Substitutions in a minibinder against glutamyl-tRNA amidotransferase

The target is glutamyl-tRNA amidotransferase from Candidatus Shapirobacteria.

Target sequence: MAILTQIENDLKTALKARDGTTVATVRVLLAEIRNQQIALHGSKDETLKDEHIVALVRQEIKKRREAIQLYQQGKRPELAEKEKKEMEILSKYLPQQISAEELEKVVKQAIKEAGAKDSRDFGKVMGVVMAKVKGKADGSQVAEIVKKSLEIFL

Starting binder: SRELRELVKRFIERYRERIDPYAEIEEDFDAEAFRGLLREFAGGRDFDEDEAAEYINDYIAYKRERRKAEELAEVAREINGDR

Folding the sequences together gives this model.
């Protein structure tokens, strides 16, 4: 597995460099991967596919993004900064993201394929787009572009 | 394995005072430091040492995350002091 192997190699590198923040962040991700492998198959021998690992990475990033907002509201910038560093480490494992230009093209094609006419078709268009991008775009970014694209027809 | 997970669970319970402090530090944790102690605890029985280290590391990672979640909850309650 390319992504899992990369994560494991990065752990070894971080341990040798005594980079505690990277070690702690990567070990959380590995623990979640192992936990999900056990839940699916009851065996460590069946590894998750890269797309499922990317989904876990996005969940971990989302948790840290939400924590950053709360720490900033609570006037705890030192804690917000720690979460930012962890989020940056996790972002390394996201696949190369689709450009905004390419995403707009995918959305326009999805609107056409779905037969979408207005904002009531949002969910239908989202389904088509998410299937096409296969984790190369953040769902929130996609949703924003889809909403904008459907508003043009209104 | 189930048997190894249970052995590691008992090991962690026995040596919690030595293991738990690693959840409070962000640097230089390596569960391999406990492999010799785990071998002694297992009484010479064979086991997958790498798998055992993974379970110990998983425990520490979850403990660290639980502490972070508690800290975040405290900050959230302070913000909501409007209530």

All structures are models, and every effect on binding is predicted from them rather than measured.

The first variant makes Asp28Glu and Glu51Asp in the starting binder, which is the reference until a variant improves on it. Computed binding goes down. Glu28 rests against target Gly20 and Asp51 forms a salt bridge with target Lys44, but bridges from Glu26 to target Lys82 and from Glu54 to target Arg34 break, probably outweighing those gains.

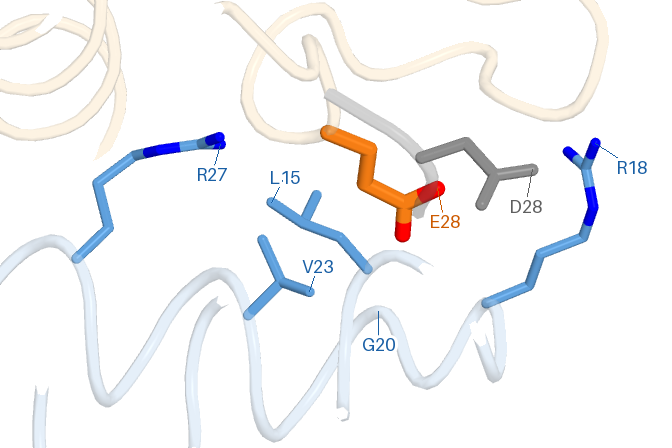
Asp28Glu near target Leu15, Gly20 and Arg27, with the old side chain gray, the new one orange and target residues blue. Each close-up shows one of several predicted models, with close polar atoms joined by dashes; the text follows the consensus of the predictions, so the two can differ.

With Glu54Gln and Lys68Leu, the modelled interaction gets much weaker. Both substitutions remove charges from the binder's third helix, where Glu54 pairs with target Arg34, and Lys68 with target Glu83 and Glu86. Losing these pairs is a plausible cause, although the variant cannot be placed reliably on the target.

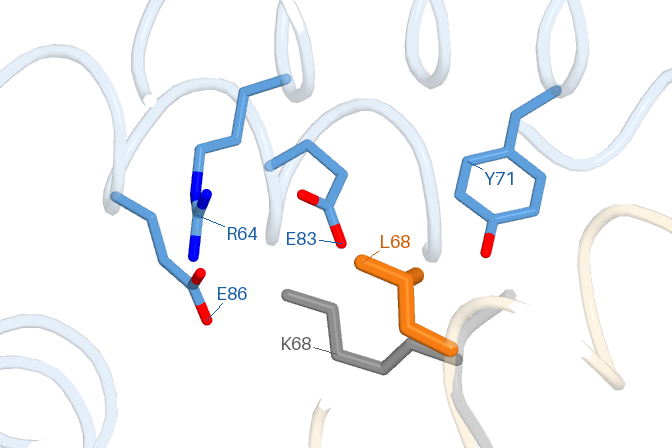
Lys68Leu beside target Arg64, Glu83 and Glu86.

Asp58Leu with Ala61Asp sends computed binding sharply down. In the reference, Asp58 pairs with target Arg34 and Ala61 sits against target Val28. The new arrangement is uncertain, but leucine cannot form a salt bridge, and aspartate may be costly to bury beside valine.

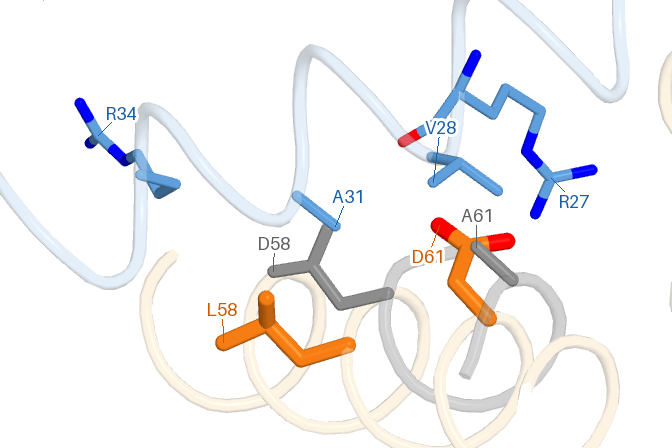
Asp58Leu and Ala61Asp with target Val28, Ala31 and Arg34.

Two loop substitutions, Glu26Asp and Asp28Glu, leave computed binding essentially unchanged. Binder residue 26 gives up its salt bridge with target Lys82 and lies against target Gly20, while Glu28 meets target Leu15 and pairs with target Arg27. One charge pair may simply replace another, and the reference stays.

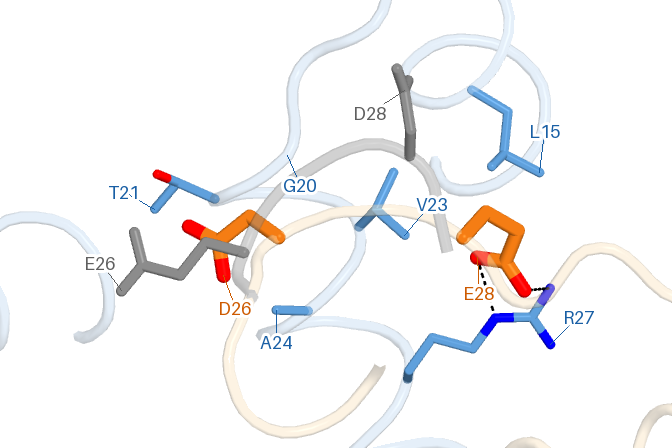
Glu26Asp and Asp28Glu near target Leu15, Gly20 and Arg27, with the old binder overlaid on the new pose.

Asp30His and Ala61Lys together make the modelled interaction far weaker. Binder Asp30 has no stable target contact to lose, so the likelier problem is a long, charged lysine in the space Ala61 occupies against target Val28. Without a dependable model of this complex, that remains a conjecture.

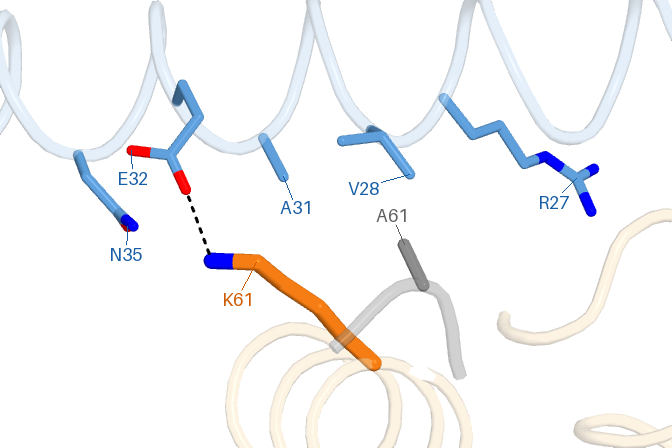
Ala61Lys among target Arg27, Val28 and Ala31.

When Glu26His accompanies Ala61Leu, computed binding falls. His26 only grazes target Arg18, whereas Glu26 pairs with target Lys82, a role that binder Glu27 now takes over. Leu61 touches target Arg27 as well as Val28, yet binder Arg5 leaves target Ile38 and binder Glu54 leaves target Arg34. The bulkier leucine may shift how the helix sits.

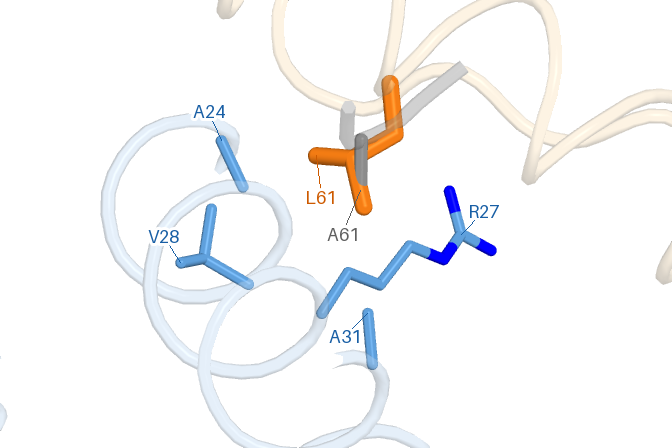
Ala61Leu facing target Ala24, Arg27 and Val28.

Combining Ala61Lys with Glu71Arg greatly weakens the modelled interaction. Binder Glu71 only brushes target Tyr71 and Leu79 in the reference, and the variant's placement is too uncertain to assign contacts. Its shared lysine with the earlier Asp30His variant suggests, without isolating the effect, that the surface at target Val28 suits a large cation poorly.

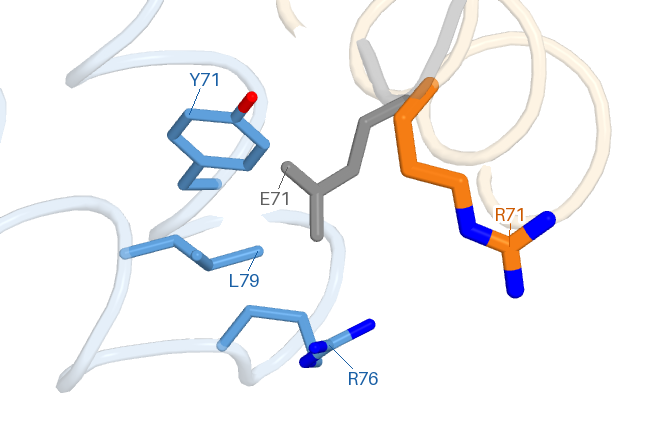
Glu71Arg near target Tyr71, Arg76 and Leu79, with the variant overlaid on the reference pose.

For Asp58Glu with Glu65Phe, computed binding drops steeply. Glu58 keeps the bridge to target Arg34 but trades contact with target Ala31 for Arg27. Phe65 lies against target Val28, Lys63 and Arg64, without glutamate's salt bridge to that arginine. An uncharged ring may be a poor partner for these basic residues.

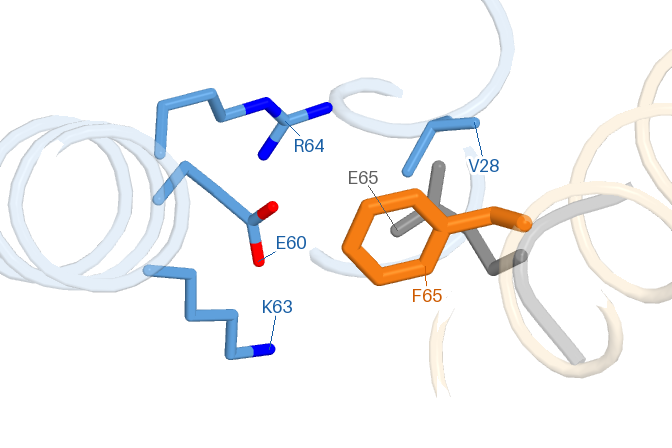
Glu65Phe beside target Val28, Lys63 and Arg64.

The variant carrying Arg5Tyr and Lys68His has a weaker modelled interaction. Tyr5 preserves the first helix's contact with target Ile38. His68 hydrogen-bonds to target Glu83, but this shorter, mostly neutral side chain lacks lysine's salt bridges to target Glu83 and Glu86, which probably accounts for the decline.

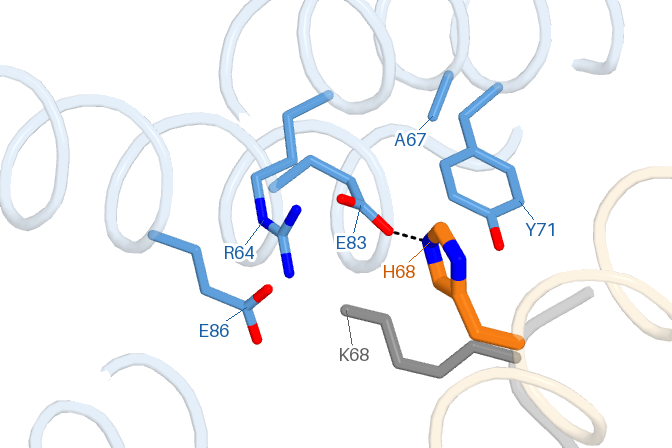
Lys68His with target Glu83 and Glu86.

With Glu26Ile and Tyr62Leu, computed binding goes up, and this variant becomes the reference. Ile26 skims target Gly20 and Ala24, losing both the bridge to target Lys82 and a repulsive approach to target Glu86. Leu62 stays against target Ala31 without tyrosine's hydrogen bond to its backbone or contact with target Glu32. Reduced repulsion may help, but the contacts do not clearly explain the gain.

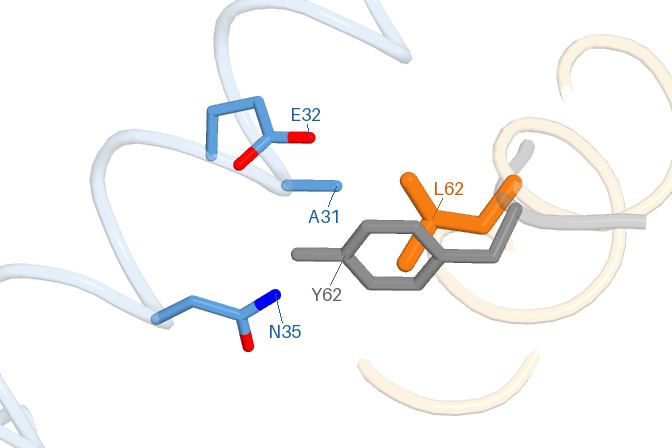
Tyr62Leu beside target Ala31, Glu32 and Asn35.

Adding Asp28Ile and Asn57His strengthens the modelled interaction, and both are carried forward. Binder residue 28 exchanges a salt bridge with target Arg18 for packing across target Arg18, Gly20 and Val23. His57 lies against target Arg27, as asparagine does. The broader nonpolar contact of Ile28 is the more evident explanation, though either substitution could contribute.

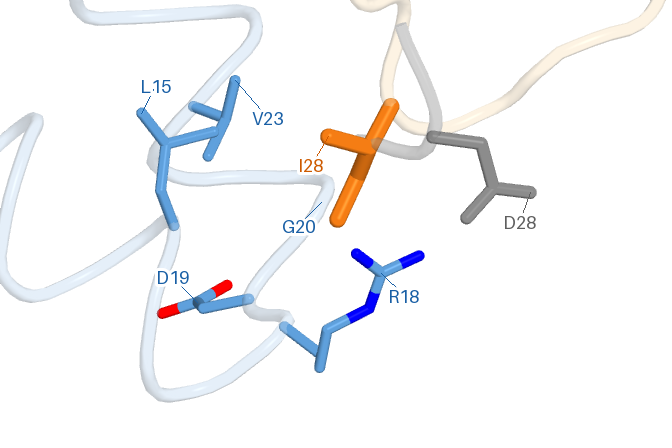
Asp28Ile among target Arg18, Gly20 and Val23.

Ala61Glu and Leu62Met lower computed binding from this new reference. Met62 retains leucine's contact with target Ala31, while residue 61 moves from target Arg27 and Val28 to Ala24 and Arg27. The glutamate gains no salt bridge, so its charge may be partly buried without compensation.

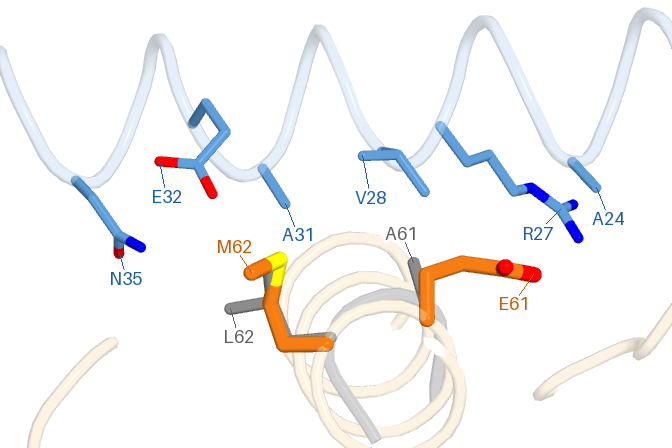
Ala61Glu and Leu62Met with target Ala24, Arg27, Val28 and Ala31.

After Ile28Glu and His57Asn, the modelled interaction gets weaker. Asn57 still touches target Arg27. Glu28 pairs with that arginine and meets target Leu15, but isoleucine's packing disappears, as does the hydrogen bond from the backbone of binder Phe29 to target Arg27. The added salt bridge apparently cannot repay these losses.

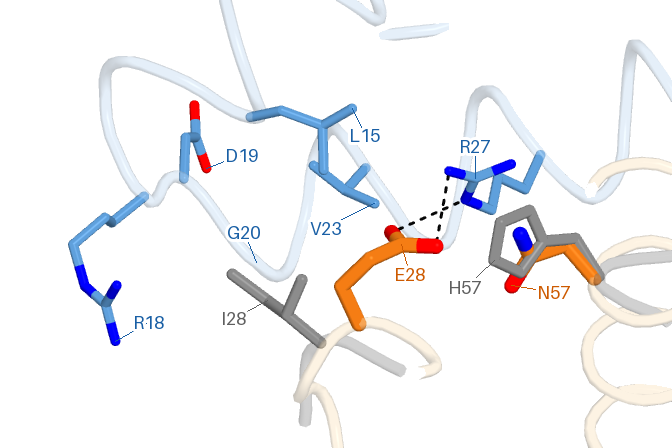
Ile28Glu and His57Asn near target Leu15, Val23 and Arg27.

Introducing Asp58Trp and Leu72Trp brings computed binding far down. Trp72 touches the same target residues as leucine, namely Ala67, Leu70 and Tyr71. Trp58 remains against target Ala31 but cannot form the bridge to target Arg34, and binder Arg5, Glu27 and Phe29 also lose contacts. Lost charge and added bulk may both matter.

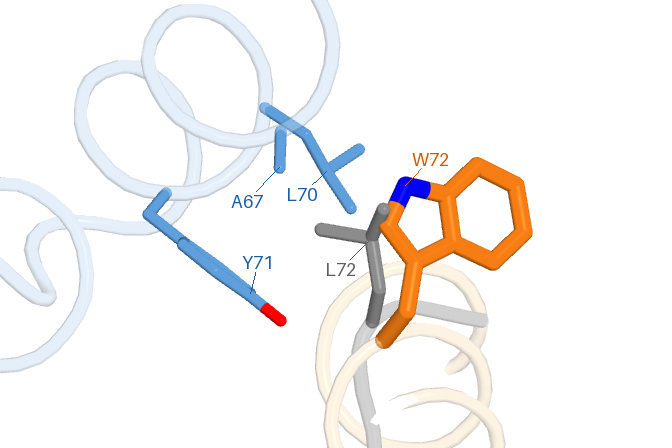
Leu72Trp against target Ala67, Leu70 and Tyr71.

Glu27Phe with Phe29Leu gives a much weaker modelled interaction. Phe27 keeps the contact with target Gly20, but binder Ile28 loses it, and residue 29 no longer hydrogen-bonds to target Arg27. Because that bond uses the binder's backbone, the Phe29 ring may act indirectly by holding the loop in shape.

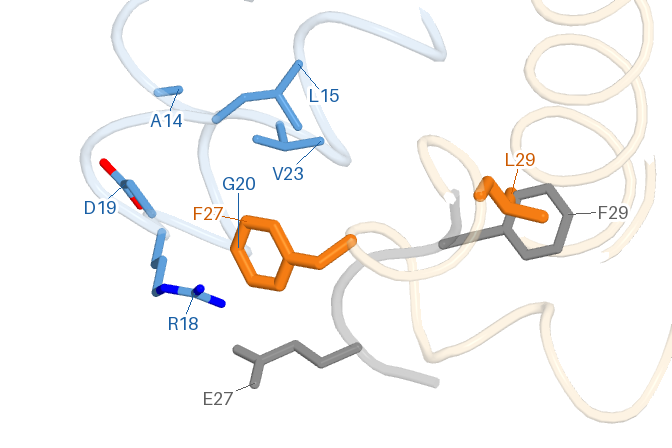
Glu27Phe and Phe29Leu near target Arg18, Gly20 and Val23, with the old binder overlaid on the new pose.

Under Ala61Leu and Leu62Arg, computed binding falls markedly. Leu61 touches target Arg27 but not Val28, and Arg62 finds no lasting partner in place of target Ala31. Binder Asp58 and Glu65 also lose their packing against target Ala31 and Val28, respectively, suggesting that larger side chains lift the helix off this nonpolar patch.

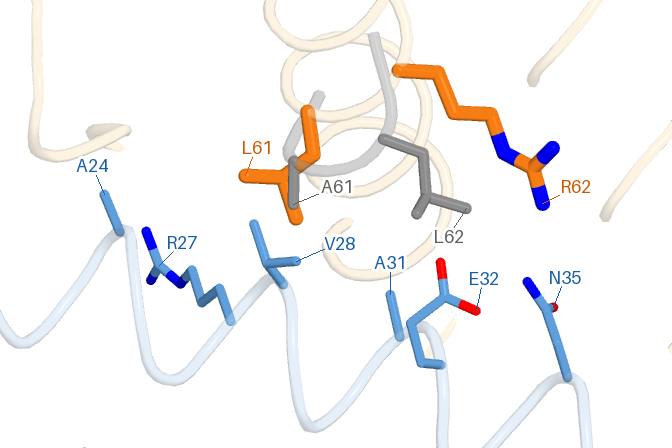
Ala61Leu and Leu62Arg facing target Arg27, Val28 and Ala31.

Ile26Asp and Ala33Ile make the modelled interaction stronger, and both enter the reference. Whereas Ile26 has no persistent contact, Asp26 pairs with target Lys82, although binder Glu27 leaves target Gly20. Residue 33, in the binder's second helix, has no steady partner before or after. The bridge may help, but aspartate does not form it in the earlier Glu26Asp variant, so context seems to matter, and Ile33 could act within the binder.

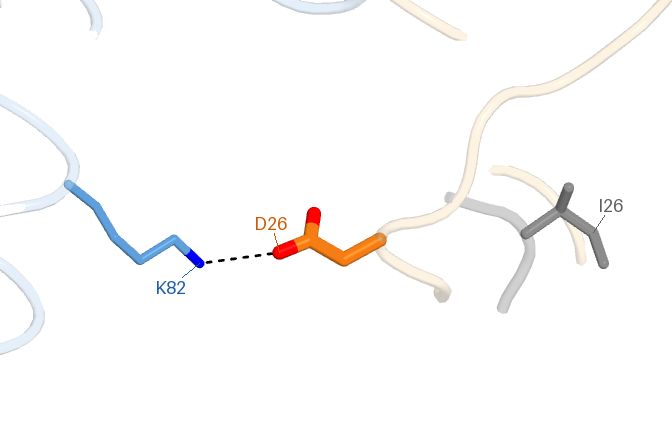
Ile26Asp and target Lys82, with the old binder overlaid on the new pose.

Pairing Arg5Met with Asp58Glu reduces computed binding substantially. Met5 still touches target Ile38, and Glu58 keeps both the contact with target Ala31 and the bridge to target Arg34. The contacts leave the drop unexplained, although both Glu58 variants fare badly, hinting that side-chain length matters here.

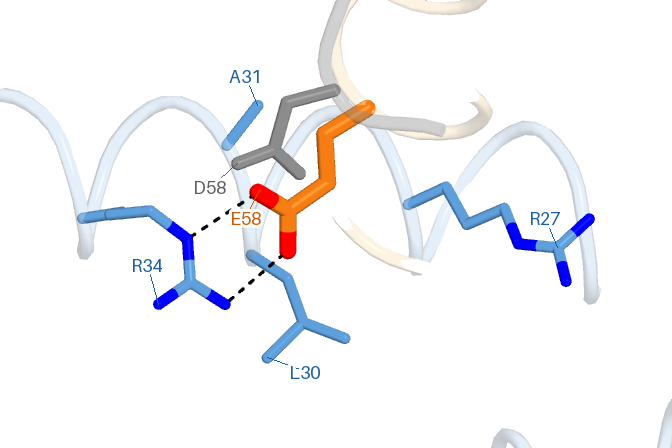
Asp58Glu beside target Ala31 and Arg34.

With Glu65Ile and Ile79Trp, the modelled interaction becomes far weaker. Ile65 stays against target Val28 but forfeits salt bridges to target Lys63 and Arg64. Trp79 keeps contact with target Gln73 and Gly74 while losing Leu70. As with Glu65Phe, the missing charge is a likely cost, perhaps compounded by poorer packing.

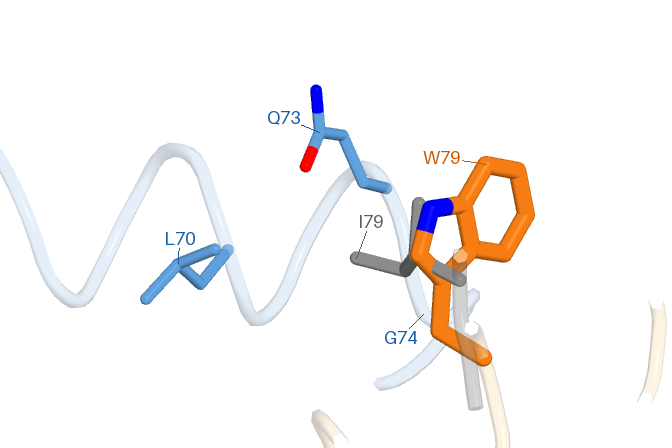
Ile79Trp near target Leu70, Gln73 and Gly74.

The best design is therefore the Ile26Asp and Ala33Ile variant, whose computed binding is far above that of the start and whose interface is predicted with confidence. Its net substitutions are Glu26Asp, Asp28Ile, Ala33Ile, Asn57His and Tyr62Leu.

Final binder: SRELRELVKRFIERYRERIDPYAEIDEIFDAEIFRGLLREFAGGRDFDEDEAAEYIHDYIALKRERRKAEELAEVAREINGDR

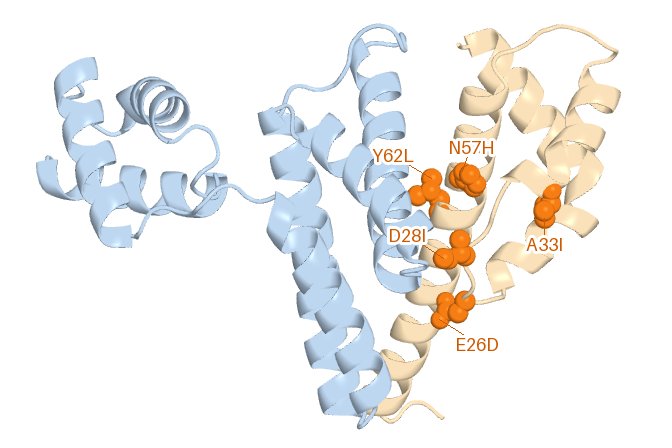
The final complex, with the target pale blue, the binder pale orange and side chains that differ from the start as orange spheres.

The predictions favor a third helix that matches the target's charges: Asp58 for target Arg34, Glu65 for target Lys63 and Arg64, and Lys68 for target Glu83 and Glu86. Between these, they favor a small Ala61 and an aliphatic Leu62 over target Val28 and Ala31, with His57 against target Arg27. Farther along, nonpolar Leu72, Val75 and Ile79 cover the surface around target Leu70 and Tyr71. In the binder's loop, the preferred combination is an acidic Asp26 for target Lys82, a hydrophobic Ile28 by target Gly20 and Val23, and Phe29 with its backbone bonded to target Arg27.

Because all substitutions come in pairs, these individual preferences are inferences. The predictions most consistently disfavor enlarging or charging binder position 61, replacing Asp58 even with glutamate, and removing the charge at position 65 or 68.